Reworking a minibinder against a HigA2-like protein from Halomonas

The surface covered by this binder was a patch of helices and neighbouring loops, where nonpolar side chains lay among polar and charged ones. It belonged to our target, a HigA2-like helix-turn-helix domain-containing protein from Halomonas. Every structure here was predicted, and every change in binding was computed from those structures rather than measured.

The target sequence, possibly just one domain of the protein: MSTARHTAYAAELTDPPRSCPDLDVRDLEKRSRLMRIITRLIAVSDLGSKDIARRAGLPMQKISDLLSGKLEHLSVDELRLVYRTIDPSGPPP

The starting binder, 84 residues long: MSLAGRLLKAQAKFMKKIVKKIRKRSKGNFEKEFEELIEELDGMIDAVDNDDDDAYDKYKKKFAKRAKKVFPKDVYRLFRAQLD

Folding the sequences together gives this model.
Amino acid sequence: MSTARHTAYAAELTDPPRSCPDLDVRDLEKRSRLMRIITRLIAVSDLGSKDIARRAGLPMQKISDLLSGKLEHLSVDELRLVYRTIDPSGPPP
Amino acid sequence: MSLAGRLLKAQAKFMKKIVKKIRKRSKGNFEKEFEELIEELDGMIDAVDNDDDDAYDKYKKKFAKRAKKVFPKDVYRLFRAQLD
């Protein structure tokens, strides 16, 4: 997307906040939904963060990023893998 | 703090990052609304730190209500997906 479109978009923000085309809202919604499911499952489990990393095959830095709210550092597939680690027999999110 | 509590904080921090990104695109417009949204998210974070479920629910409801008023439907749905 060119600088000119970004400038025109910025001019459109003189009214109440609108959708932001440079934010991938659909992707962020998927991440939010997965994060919410993961939180609910962890609340009823006895798994620790190290257990989740080991079982998911993910570096601890990815789990640390998840716990810090840095979801842009994990892919949707990595979030799904965390979900499947906690609930391997549950329906897909 | 429990792992679930850490994830609730992470959820609020994630939403706060998104609110701040949208605030930057507003170039100073609606500053009062953004300040209130951030205060409500910070209230949720503090409530988790204090293990105060009532305060968490109160700030969550305030944030959801303001976000519905301030943001277009597709952005609000993003926040709703995190809160439900």
């Amino acid at each position: 997307m060119s600088t000119a479109r970004h400038t025109a978009y910025a001019a459109e923000l003189t009214d109440p906040p609108r959708s932001c085309p440079d934010l991938d809202v659909r992707d962020l919604e998927k991440r939010s939904r997965l994060m919410r499911i993961i939180t609910r499952l962890i609340a009823v489990s006895d798994l620790g963060s190290k257990d989740i990393a080991r079982r998911a095959g993910l570096p601890m830095q990815k789990i640390s990023d998840l716990l810090s709210g840095k979801l842009e550092h994990l892919s949707v597939d990595e979030l799904r893998l965390v979900y499947r680690t906690i609930d391997p027999s549950g329906p897909p999110p | 703090m429990s792992l679930a509590g850490r994830l609730l904080k992470a959820q609020a921090k994630f939403m706060k990052k998104i609110v701040k990104k949208i605030r930057k695109r507003s170039k100073g417009n609606f500053e009062k609304e953004f300040e209130e949204l951030i205060e409500e998210l910070d209230g949720m974070i503090d409530a988790v730190d204090n293990d105060d479920d009532d305060a968490y629910d109160k700030y969550k409801k305030k944030f959801a209500k303001r976000a519905k008023k301030v943001f277009p439907k597709d952005v609000y749905r993003l926040f709703r997906a995190q809160l439900d």

The binder met the target with its first and fourth helices. Early in helix 1, L3 and L7 lay against a patch including target I42 and L67, and binder Q11 hydrogen-bonded to target T39. Further along, binder F14 rested on target L28 and L71, and the end of the helix reached the target loop around C20. Helix 4 ran along the target from V25 to M35.

A script chose the replacements. Each mutant was built on, and compared with, the best design so far, which I will call the template. All replacements were in the binder.

We began with F30->H + L78->M, which was predicted to bind more tightly. In helix 4, L78 had touched target V25, L28 and E29, and methionine kept L28 and E29. In a binder loop, F30 had only grazed target L13, and histidine found no lasting partner. The flexible methionine may have fitted better, but the contacts did not explain the gain or say which replacement earned it. This mutant became the template.

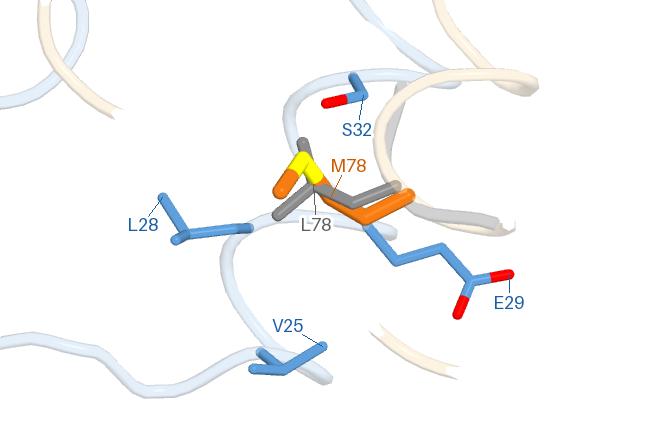
Binder L78->M beside target V25, L28, E29 and S32, with the old side chain gray, the new one orange and target residues blue. Throughout, dashed lines are the polar contacts of just the one model drawn; the text goes by what most predictions agree on, which may be fewer bonds.

Q82->D brought a large predicted loss. The glutamine, near the end of helix 4, had lain against target S32 and hydrogen-bonded to it, whereas aspartate only brushed target S32 and R36. Aspartate is shorter and charged, so it probably filled this spot poorly and was costly to shield from water. The template kept glutamine.

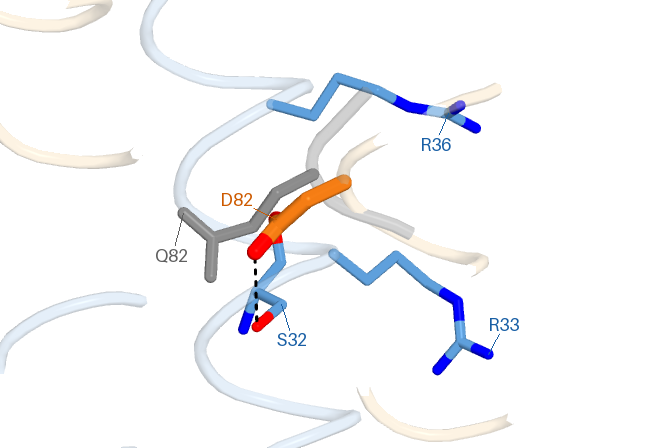
Binder Q82->D with target S32, R33 and R36.

With F14->I, predicted affinity fell steeply. The phenylalanine in the middle of helix 1 had rested on target L28 and L71. The mutant could not be placed on the target with confidence, so there were no new contacts to read. Isoleucine is also hydrophobic, which suggested that the size or flat shape of the ring mattered.

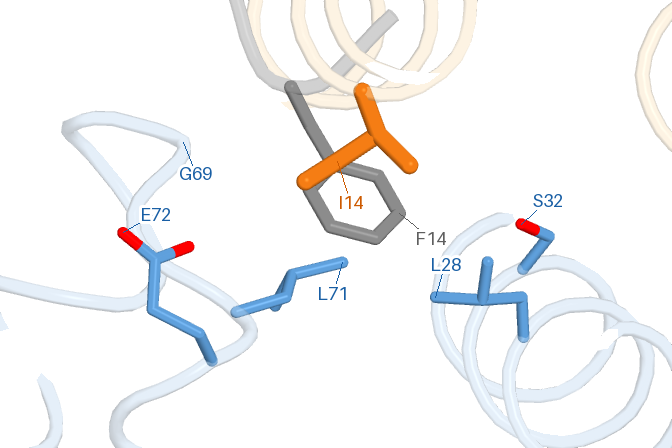
Binder F14->I among target L28, S32, G69, L71 and E72.

S26->A left predicted binding about where it was. Neither serine nor alanine at this helix 1 position held a contact with the target, so the interface had little to gain or lose. The replacement was not kept.

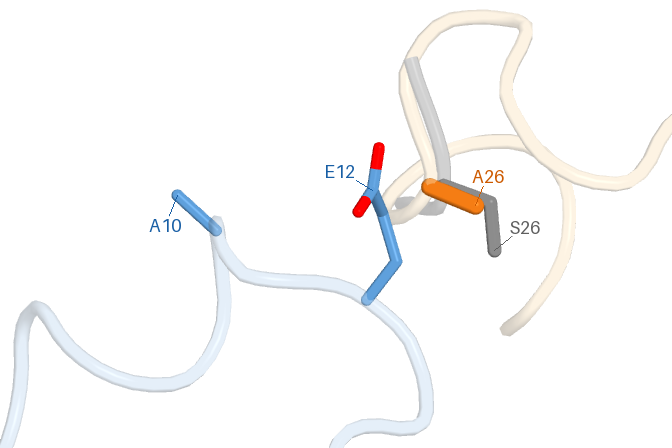
Binder S26->A, shown with target A10 and E12.

For L7->R, predicted affinity was essentially unchanged. The leucine had been nestled among target M35, T39, I42, L66 and L67, while arginine lay against target S68 and the binder shifted. Binder L3 lost target I42 and G48, and binder A4 lost target A43. In exchange, binder F14, M78 and A81 picked up target E72, V25 and E29, respectively. The charge apparently did not suit the nonpolar patch, but the new pose may have compensated. Leucine stayed.

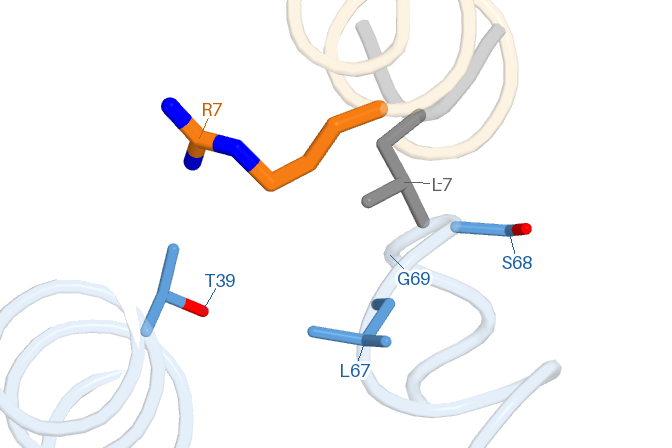
Binder L7->R near target T39, L67, S68 and G69, with the old binder laid onto the new pose.

The mutant F14->Y + A81->G was predicted to bind more weakly. Tyrosine kept the ring's contacts with target L28 and L71. Glycine, in helix 4, gave up alanine's packing against target S32 and R33 and made a backbone hydrogen bond to target R36. An awkwardly placed hydroxyl or a helix loosened by glycine could each have been responsible, and neither replacement went forward.

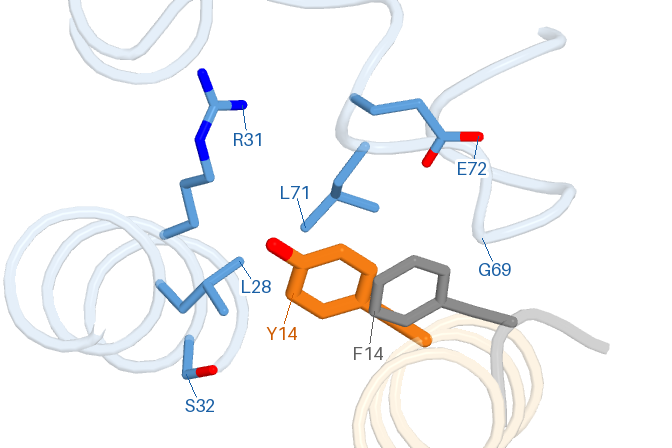
Binder F14->Y with nearby target residues, including L28, G69 and L71.

Next came R6->Y + D74->E, a predicted loss. Tyrosine in helix 1 leaned on target L67 as arginine had, but the longer glutamate in helix 4 hardly reached target V25, against which aspartate had sat. Elsewhere, binder L7 lost target M35, and binder K17 gained a hydrogen bond to the backbone of target G69. The lost packing may have outweighed that bond.

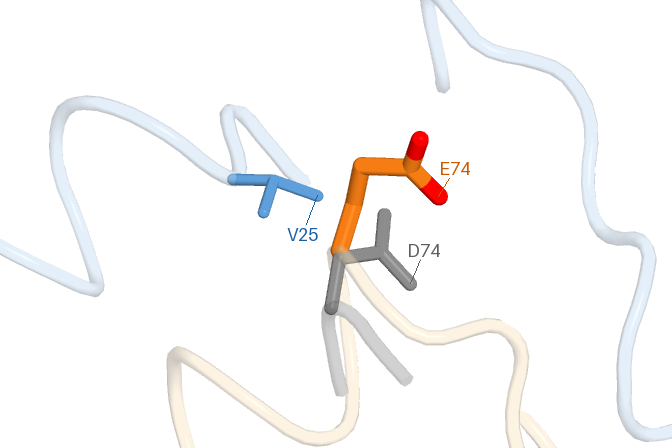
Binder D74->E next to target V25.

P72->H + R77->K lowered predicted affinity. The loop proline had scarcely touched target T14, while histidine packed there and made a backbone hydrogen bond. Lysine preserved arginine's salt bridge to target E29. Those contacts did not explain a loss. Binder D74 did leave target V25, however, and removing a rigid proline just before helix 4 may have disturbed that region.

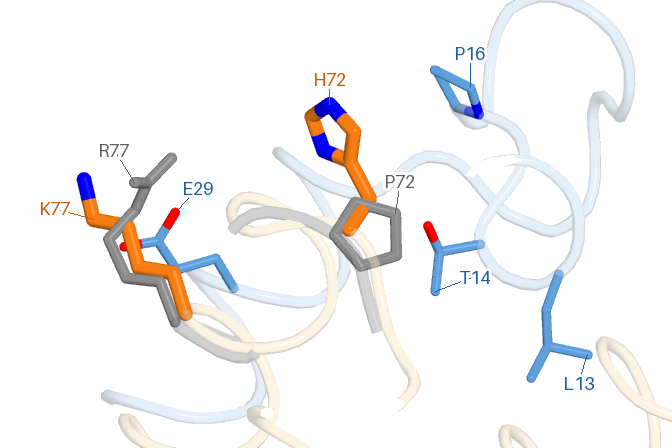
Binder P72->H + R77->K with target L13, T14, P16 and E29.

I18->A + R25->V was predicted to bind far more weakly. In the template's first helix, I18 had touched target L28, and R25 had formed a salt bridge with target D22. No reliable placement emerged for the mutant. It had given up nonpolar bulk and a positive charge together, so the cost could not be assigned to either.

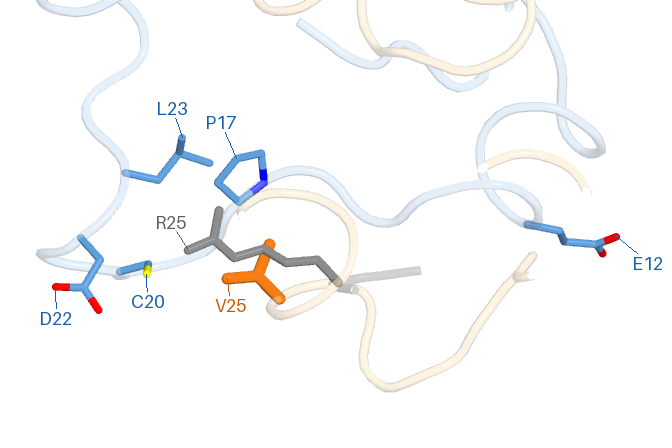
Binder R25->V with target residues including C20, D22 and L23.

With Q82->F, predicted affinity rose. The ring gave up glutamine's hydrogen bond to target S32, but still lay against that residue and also reached target M35 and L71. Binder M78 gained a backbone hydrogen bond to target S32, and binder R25 touched target P21. Taken with the aspartate result, this suggested that position 82 profited more from reaching nonpolar surface than from carrying a polar group. This mutant became the template, now carrying H30, M78 and F82.

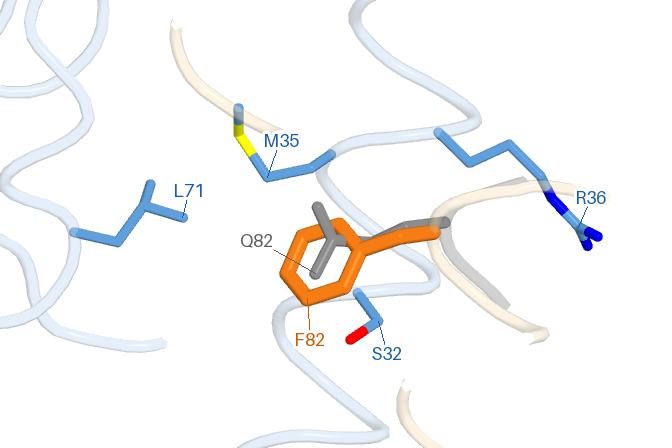
Binder Q82->F among target S32, M35, R36 and L71.

K17->R + I22->A, both in helix 1, gave a predicted loss. Arginine maintained lysine's salt bridge with target E72. Alanine, though, no longer reached target C20 and L23 as isoleucine had, and binder R25 also came away from target C20. A looser hold on this target loop seemed the likelier cause, although the replacements were not tested apart.

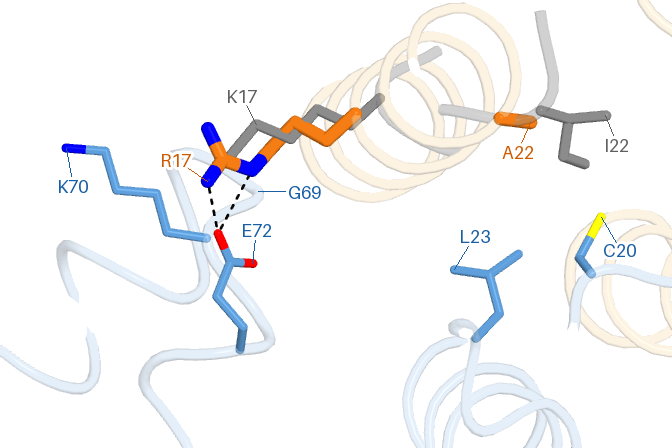
Binder K17->R + I22->A with target C20, L23, G69, K70 and E72.

R25->F + M78->F made no appreciable difference to predicted binding. F25 covered target C20 and P21, just as arginine had. F78 retained methionine's contact with target L28 and the backbone hydrogen bond to target S32, while its packing moved from target E29 to S32. Both sites seemed able to hold a ring, unless opposite effects cancelled, and the template stood.

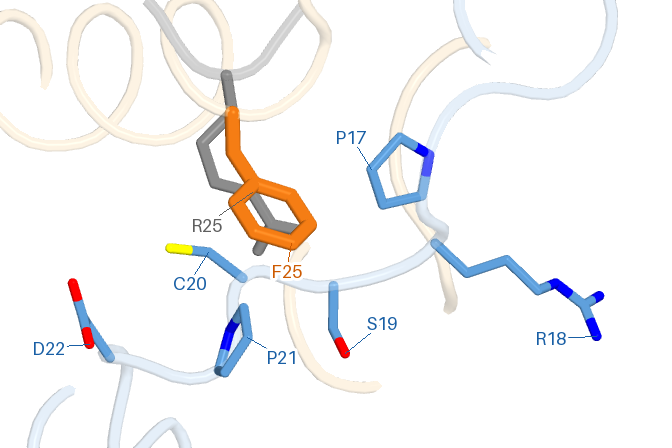
Binder R25->F alongside the target stretch from P17 to D22.

Predicted affinity held steady with R6->Q. Arginine had rested on target L67, which glutamine only skimmed, and binder R25 slipped off target P21. Neither contact, nor the positive charge at binder position 6, appeared to contribute much. Arginine was retained.

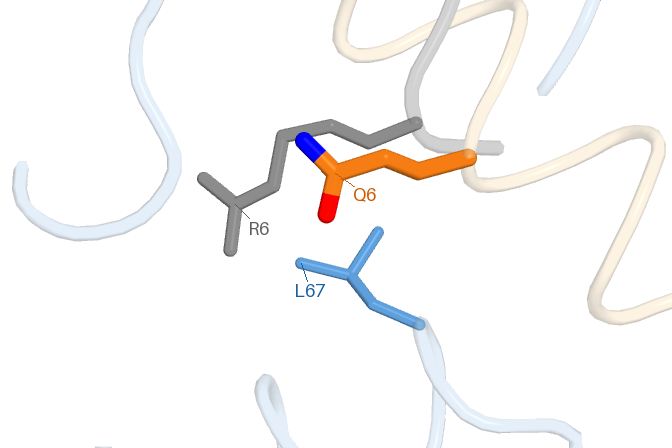
Binder R6->Q beside target L67.

R6->S + D74->M was predicted to bind more weakly. Serine made only glancing contact with target L67, and binder R25 again lost target P21, much as with the harmless glutamine. Methionine touched target V25 as aspartate had, so the contacts left the loss unexplained. Serine may have weakened helix 1, or aspartate may have better suited the start of helix 4.

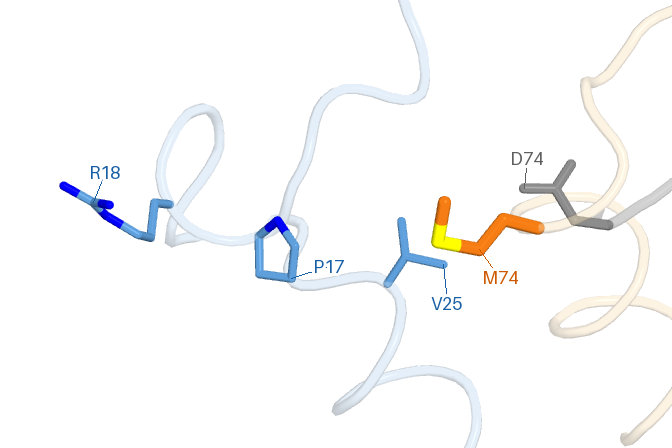
Binder D74->M with target P17, R18 and V25.

For L3->Y + A4->T, the predicted loss was large. L3 had fitted against target I42, G48, S49 and L67, and A4 against target A43. Tyrosine kept target L67 but turned to hydrogen-bond with target T39, and threonine held no contact. The binder shifted, pulling its L7 off target I42 and L66, and new contacts further along helix 1 did not make up the difference. The start of that helix probably lacked room for this bulkier, more polar pair.

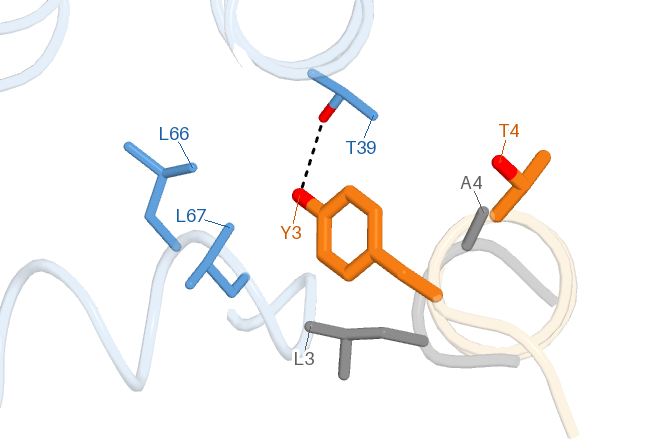
Binder L3->Y + A4->T near target T39, L66 and L67, with the old binder overlaid on the new pose.

M78->E + A81->L sent predicted affinity sharply down. Glutamate lost methionine's contact with target L28 and, despite a salt bridge to target R26, put its negative charge close to target E29. Leucine lost alanine's contact with target S32 and merely grazed target R36. Charge repulsion and a poor fit for the larger leucine were both plausible causes.

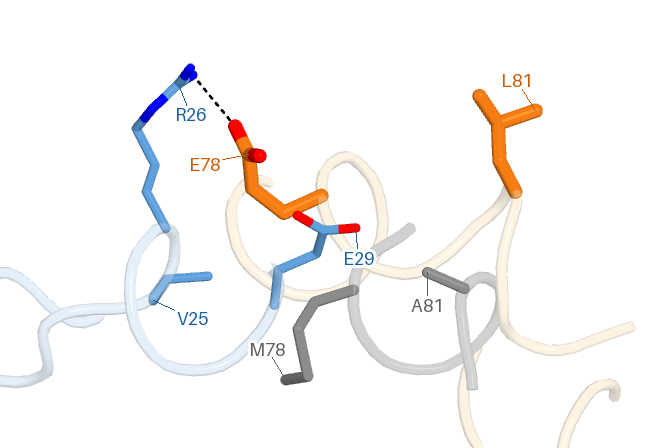
Binder M78->E + A81->L near target V25, R26 and E29, with the old binder laid onto the new pose.

Under L3->V + A81->T, predicted affinity fell. The shorter valine still touched target I42 and G48 but missed target S49 and L67. Threonine kept target S32 and added target R33, while binder M78 lost its backbone hydrogen bond to target S32. Leucine may have been the best size for position 3, though valine and tyrosine were each tested only alongside another replacement.

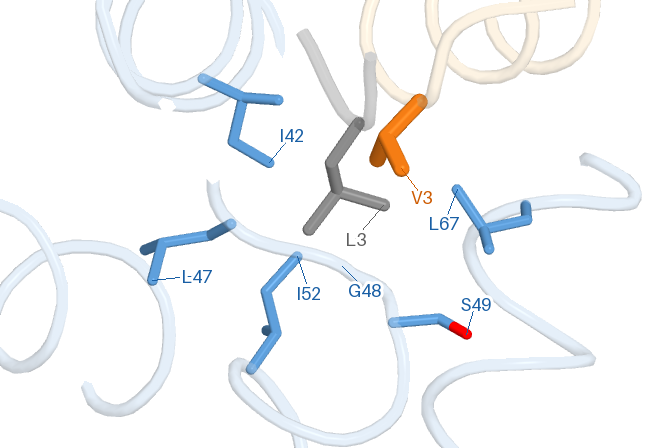
Binder L3->V among target residues including I42, G48, S49 and L67.

F14->N + R77->E produced a predicted loss. The ring had covered target L28, G69 and L71, of which asparagine kept only L71. Reversing the charge at binder position 77 removed the salt bridge to target E29, and binder F82 also lost target M35. Either the reduced nonpolar cover or the broken charge pair could have accounted for the result.

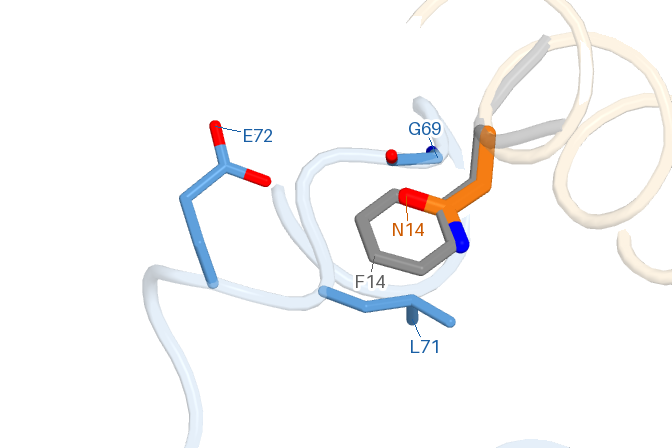
Binder F14->N by target G69, L71 and E72, with the old binder superimposed on the new pose.

I45->M + F71->L was predicted to bind far more tightly. Position 45 lay in helix 2 and position 71 in a loop, and neither held a target contact before or after. Binder A81 gained a backbone hydrogen bond to target R36, while binder M78 lost its own to target S32, and binder I18 and I22 left target L28 and L23, respectively. These changes did not explain so large a gain. The pair may have altered the binder's internal packing and the way its helices sat. Both replacements were kept.

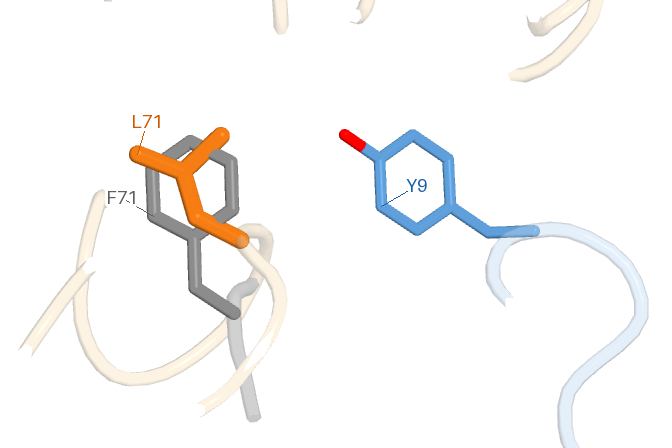
Binder F71->L, shown with target Y9.

That mutant was the best design overall. It carried F30->H + I45->M + F71->L + L78->M + Q82->F and was predicted to bind far more tightly than the starting binder.

Its sequence: MSLAGRLLKAQAKFMKKIVKKIRKRSKGNHEKEFEELIEELDGMMDAVDNDDDDAYDKYKKKFAKRAKKVLPKDVYRMFRAFLD

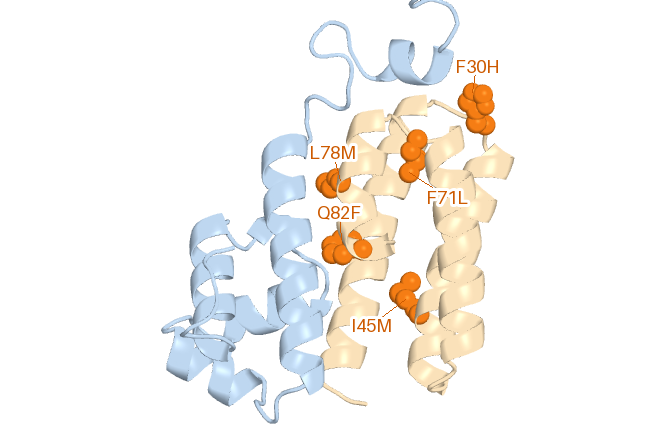
The whole final complex, with the target pale blue, the binder pale orange and side chains that differ from the start as orange spheres.

So what did this target want from a binder? The predictions favored well-fitted nonpolar side chains along helices 1 and 4. The clearest evidence was for phenylalanine at binder position 14, over target L28 and L71, and at position 82, against target S32 and M35. Paired replacements pointed, less firmly, to leucine at binder position 3, alanines at 4 and 81, nonpolar bulk at 18 and 22, and methionine or phenylalanine at 78. Around these, the best design retained a hydrogen bond from binder Q11 to target T39, and positive side chains at binder positions 17 and 77 facing target E72 and E29. Binder position 6 tolerated glutamine, while position 7 accepted arginine only with a shifted pose.

The predictions disfavored replacing binder F14 or putting aspartate at 82, as well as mutants that placed acids near target E29 or crowded the start of helix 1. They also favored M45 together with L71 in the binder, a reminder that residues with no steady target contact were worth exploring too.